The binder covers a surface where exposed hydrophobic side chains lie among several arginines and stretches of accessible loop backbone. That surface belongs to a YkgJ family cysteine cluster protein from Euryarchaeota, and the binder is a helical miniprotein of 94 residues.

Target sequence: MSIMATFVCTRCGKCCMSLGRHIRIERSISPVQHYVRDAISGEVTLVSIHPDNRALFSEGALEGGCPFLRKGGDAPFTCTIYGMRPRICREFRCRTMVITGPDGEEAGYVKGRRTLVTSDPVLEALWQKIPPGAGDGVIREILGRNSYHAEPLT

Starting binder sequence: GLEEIRRRLRRGLDRAKEEELSPEEFFRLMRRLAREFERLVRRRGSRRGRRRMVREAQRRLYPVFLDILNQYQEEEEAHDLYNEFIRVRERFEQ

Every structure and binding outcome described here is computed, not measured. Each variant is made from, and compared with, the best design so far, called the template. Swaps are always in the binder and carry forward only when their variant ranks better.

## Lysine at position 76

Lysine in place of Glu76 is predicted to leave binding about the same. The glutamate, in helix 4, forms a salt bridge with target Arg21, whereas lysine finds no lasting partner. Since even a charge reversal is tolerated, that bridge probably contributes little.

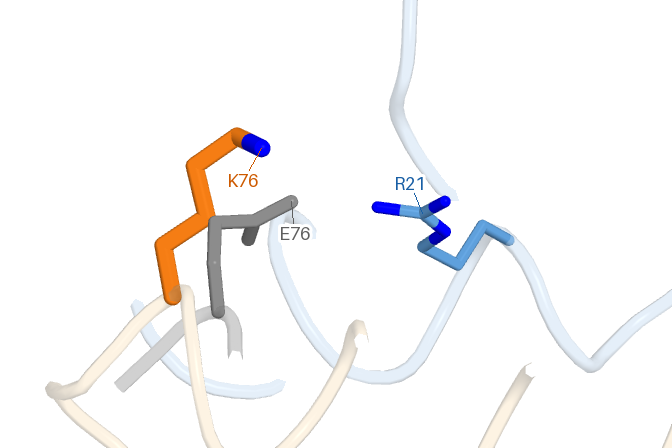
Lysine (orange) in place of Glu76 (gray), with target Arg21 (blue). Each close-up shows one of several predicted models, with close polar atoms joined by dashes; some don't hold up in repeat predictions, and the text doesn't count them.

## Threonine at position 71

With threonine in place of Gln71, the variant ranks level with the template. Glutamine only grazes target Thr96, Gly112 and Arg113. Threonine makes a backbone-to-backbone hydrogen bond with that arginine, a kind of contact that needs no particular side chain.

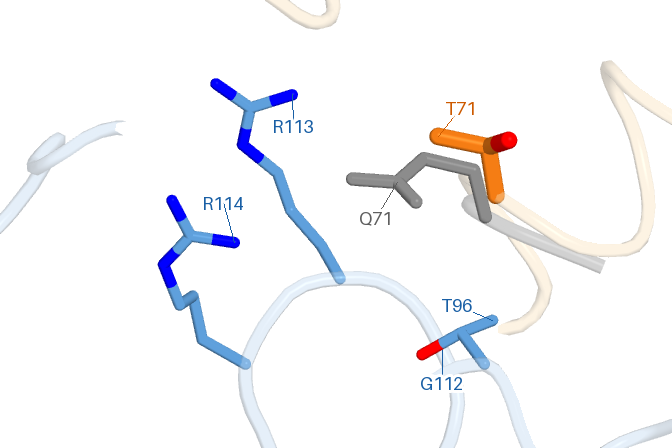
Threonine in place of Gln71, with target Thr96, Gly112, Arg113 and Arg114.

## Aspartate at position 70

Aspartate in place of Asn70 is computed to be neutral. Asparagine rests against target Phe92 and hydrogen-bonds to the backbone of target Arg93 and Arg95. Aspartate exchanges all this for contact with target Gly112, suggesting that the amide's hydrogen bonds are dispensable.

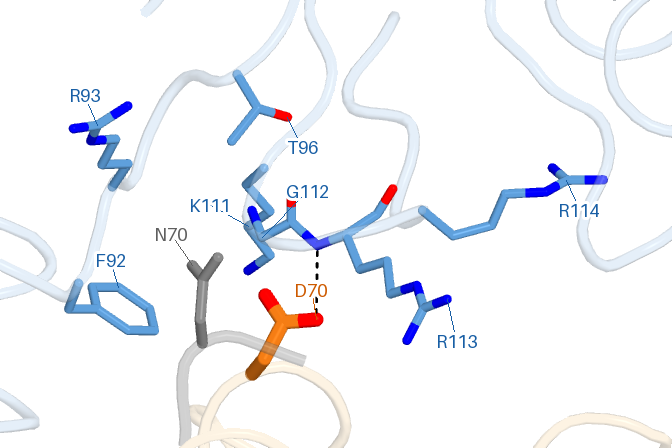
Aspartate in place of Asn70, with target Phe92, Arg93 and Gly112.

## Positions 75 and 79

Tyrosine in place of Glu75, together with aspartate in place of His79, leaves the ranking essentially unchanged. Position 75 goes from having no steady partner to brushing target Arg113. Position 79 trades contacts with target Ser18, Arg21 and His22 for a salt bridge to that arginine. Binder Glu74 and Glu76 lose their own bridges, so gains and losses may cancel.

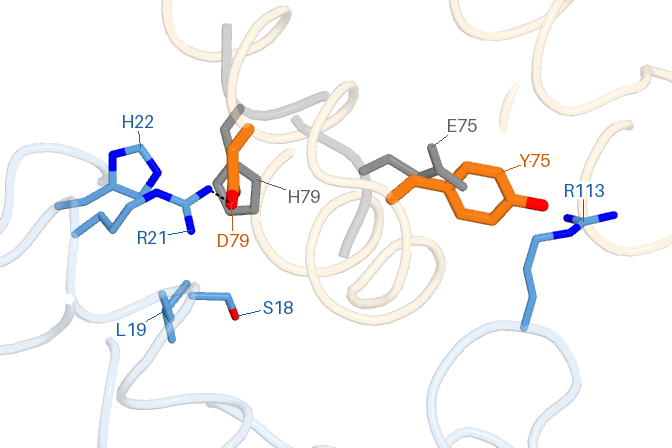
Tyrosine in place of Glu75 and aspartate in place of His79, with target Ser18, Arg21, His22 and Arg113.

## Methionine at position 70

Methionine in place of Asn70 is predicted to boost binding. The hydrogen bonds to the target backbone go, but the side chain keeps contact with target Phe92 and also lies against target Arg93 and Thr154. A flexible, nonpolar side chain may fit this surface while costing less to remove from water than an amide. Met70 enters the template.

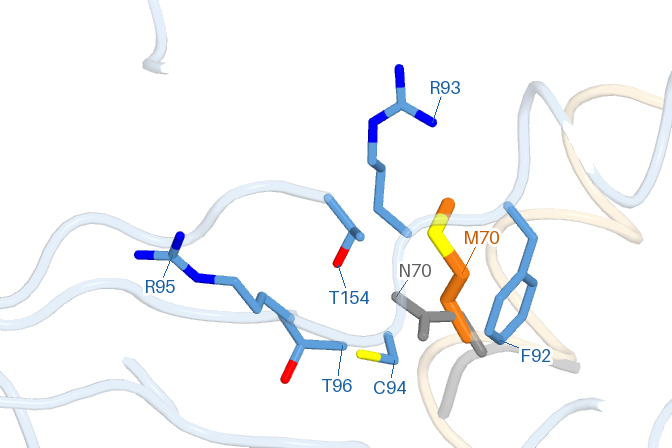
Methionine in place of Asn70, with target Phe92, Arg93, Arg95 and Thr154.

## Arginine at position 62

The variant with arginine in place of Tyr62 ranks far worse. Tyrosine, in helix 3, nestles against target Ile40, Ser41, Arg87 and Ile88 and hydrogen-bonds to target Glu91. With arginine, the binder cannot be placed reliably, so its contacts are unknown. Plausibly, a charged chain is a poor substitute for a ring between two isoleucines and beside another arginine.

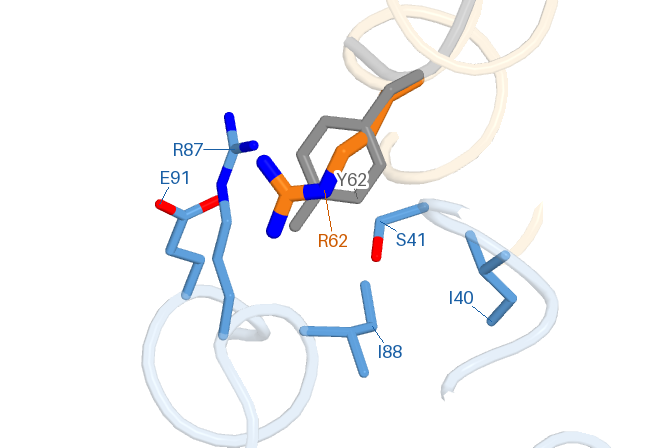
Arginine in place of Tyr62, laid onto the template's pose, with target Ile40, Ser41, Arg87, Ile88 and Glu91.

## Positions 19, 67 and 70

Glutamine in place of Glu19, histidine in place of Asp67 and threonine in place of Met70 together make little difference to predicted binding. Position 19 loses its salt bridge to target Arg113, and position 70 lets go of target Phe92 and Arg93. Binder His67 and Lys17 gain packing against target Thr154, which may compensate, though the three effects cannot be separated.

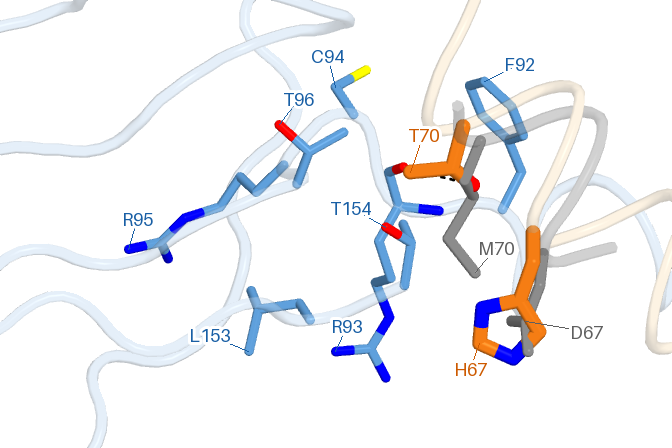
Threonine in place of Met70 and histidine in place of Asp67, with target Phe92, Arg93 and Thr154.

## Tryptophan at position 79

Tryptophan in place of His79 ranks on a par with the template. Histidine touches target Ser18 and Arg21 and hydrogen-bonds to target His22, while the larger ring lies against target Ser18, Leu19 and Phe92. Binder Leu69 loses its contact with that leucine, so hydrophobic packing may simply be redistributed.

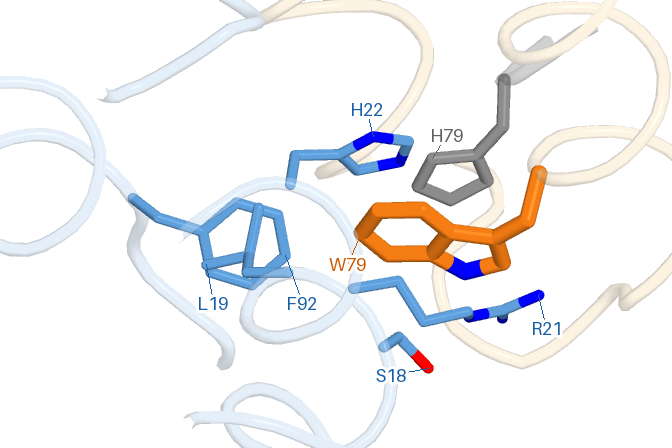
Tryptophan in place of His79, with target Ser18, Leu19, Arg21, His22 and Phe92.

## Positions 71 and 83

Pairing tyrosine in place of Gln71 with aspartate in place of Asn83 is computed to be favorable. Tyrosine keeps the template's backbone bond to target Arg113, leans on that residue, and hydrogen-bonds to target Arg114 instead of Thr154. Aspartate retains a hydrogen bond to target His22 and adds a salt bridge with target Arg21. Rings and carboxylates both suit arginine, so either swap could be responsible. Both carry forward.

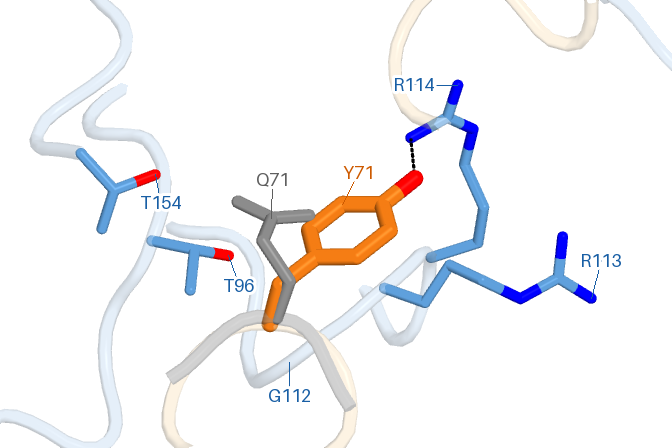
Tyrosine in place of Gln71, with target Arg113, Arg114 and Thr154.

## Glycine at position 80

Predicted binding holds steady with glycine in place of Asp80. A salt bridge to target Arg21 dwindles to a faint contact. The template's Asp83 also pairs with that arginine, which may make a second carboxylate redundant.

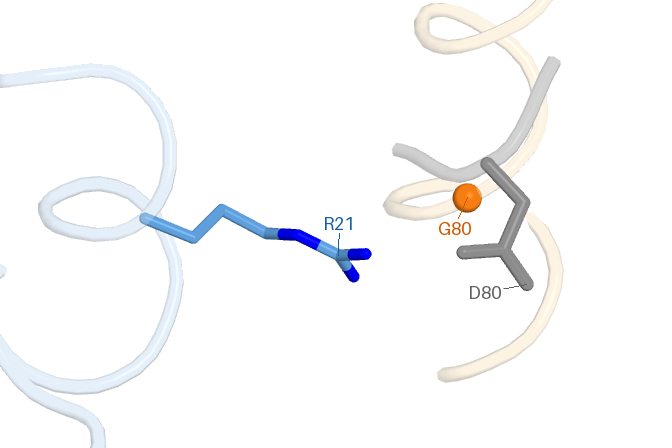
Glycine in place of Asp80, with target Arg21.

## Phenylalanine at position 89

With phenylalanine in place of Arg89, the variant is predicted to bind better. Arginine hydrogen-bonds to the backbone of target Ala39, whereas phenylalanine only skims target Ala39 and Ile40. These local contacts do not explain the improvement, and elsewhere contacts are both gained and lost. Phe89 joins the template.

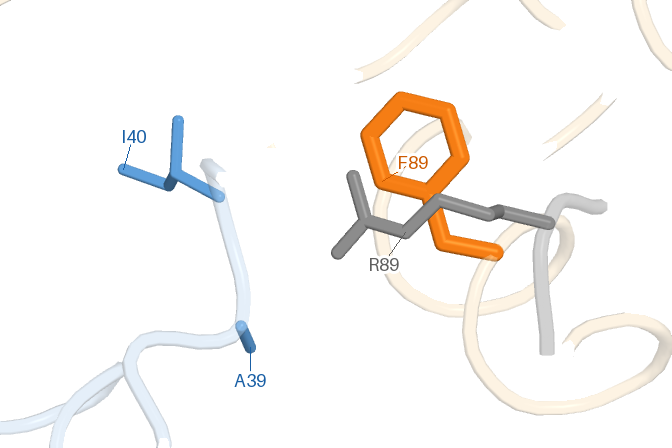
Phenylalanine in place of Arg89, with target Ala39 and Ile40.

## Positions 67, 73 and 93

Serine in place of Asp67, phenylalanine in place of Gln73 and glutamine in place of Glu93 are together predicted to diminish binding sharply. Binder Gln73, in the loop after helix 3, fits against target Phe92, Cys94 and Gly112 and hydrogen-bonds to the backbone of target Arg93 and Cys94. Phenylalanine's ring cannot make such bonds and only grazes target Arg114 and Thr115.

Binder position 93 also loses its salt bridge with target Arg37, position 67 stays marginal, and the whole binder shifts. Lost polar anchors are a likely cause, but no single swap can be blamed.

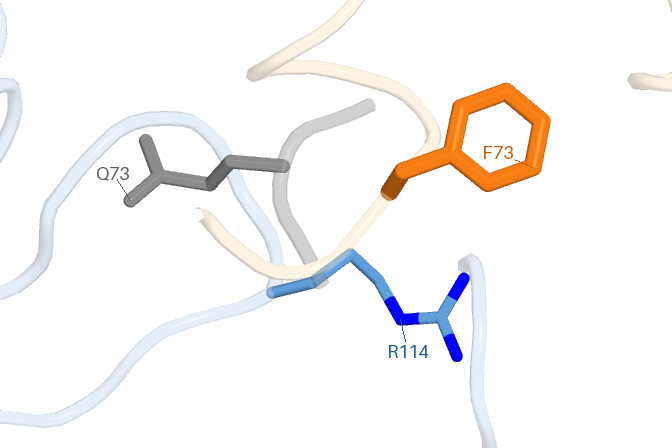
Phenylalanine in place of Gln73, with the template laid onto the new pose beside target Arg114.

## Aspartate at position 62

Aspartate in place of Tyr62 is computed to be strongly unfavorable. It forms a salt bridge with target Arg87 but gives up the ring's packing against target Ser41, Arg87, Ile88 and Glu91, along with the hydrogen bond to that glutamate. Both positive and negative replacements fare badly, which points to the loss of tyrosine itself as the problem.

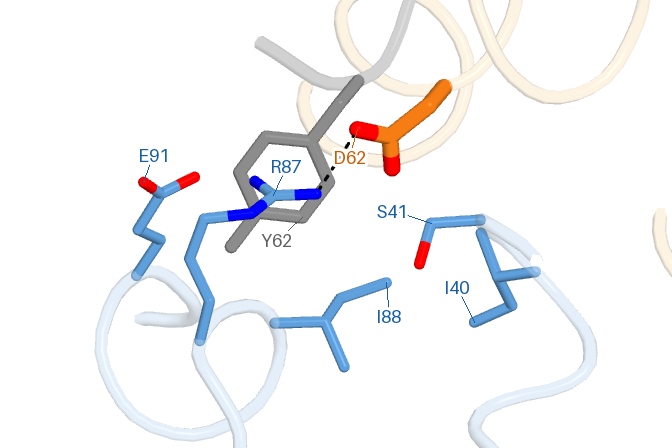
Aspartate in place of Tyr62, with target Ile40, Ser41, Arg87, Ile88 and Glu91.

## Positions 19, 66 and 69

A variant with arginine in place of Glu19, arginine in place of Leu66 and tyrosine in place of Leu69 ranks better. Position 66 exchanges packing against target Glu91 and Phe92 for a salt bridge with that glutamate. Position 69 keeps target Leu19 and trades target Phe92 for Ile40 and His22, hydrogen-bonding to the histidine.

Position 19 gives up salt bridges to target Arg113 and Arg114 and brings a like charge near them, though it bonds to the former's backbone. Gains in helix 3 may outweigh that repulsion, but no swap is tested alone. All three carry forward.

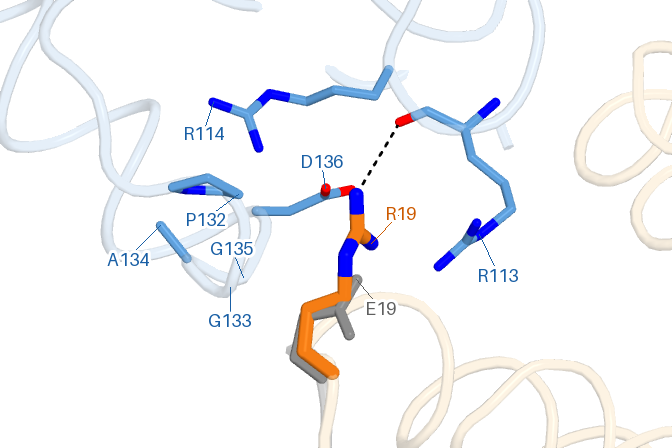
Arginine in place of Glu19, with target Arg113, Arg114, Gly133 and Gly135.

## Alanine at position 23

Alanine in place of Pro23 has no appreciable effect on predicted binding. Proline, in helix 2, rests on target Arg113, which alanine scarcely reaches. The contact appears peripheral, and the template keeps its proline.

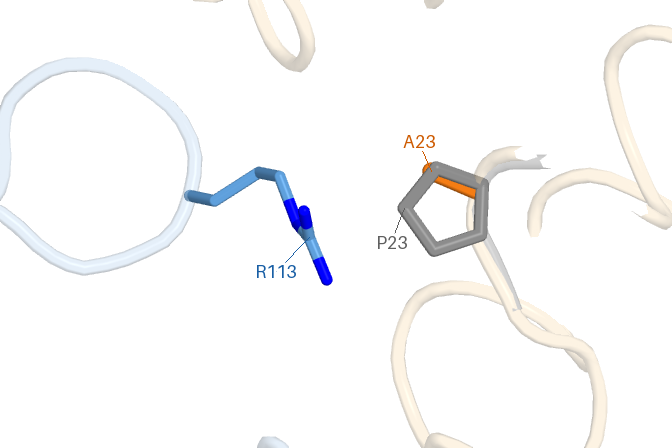
Alanine in place of Pro23, with target Arg113.

## What the predictions favor

The best design overall carries Arg19, Arg66, Tyr69, Met70, Tyr71, Asp83 and Phe89. It ranks far better than the start, and its interface is predicted with confidence.

Its sequence: GLEEIRRRLRRGLDRAKERELSPEEFFRLMRRLAREFERLVRRRGSRRGRRRMVREAQRRLYPVFRDIYMYYQEEEEAHDLYDEFIRVFERFEQ

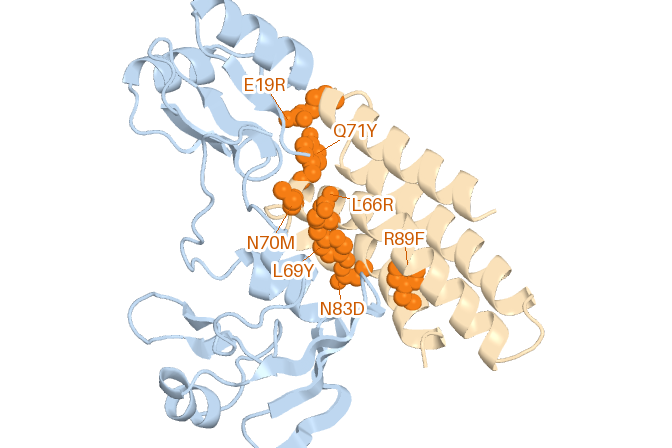
The final complex, with the target in pale blue, the binder in pale orange and side chains that differ from the start as orange spheres.

The predictions favor an interface carried by binder helix 3. The clearest preference is tyrosine at position 62, beside target Arg87, Ile88 and Glu91. Methionine at 70 is preferred to asparagine against target Phe92. With support only from combined swaps, the predictions also favor arginine at 66 facing target Glu91, tyrosine at 69 reaching target His22, and tyrosine at 71 against target Arg113.

In helix 4, they favor phenylalanine at 89, for unclear reasons, and possibly aspartate at 83 opposite target Arg21. Binder positions 23, 76, 79 and 80 tolerate the swaps tried without benefiting.

The changes to avoid are a charged replacement for binder Tyr62 and the combined swap that removes binder Gln73 and Glu93. On this surface, a new salt bridge alone does not assure better predicted binding, especially when it costs a well-packed ring.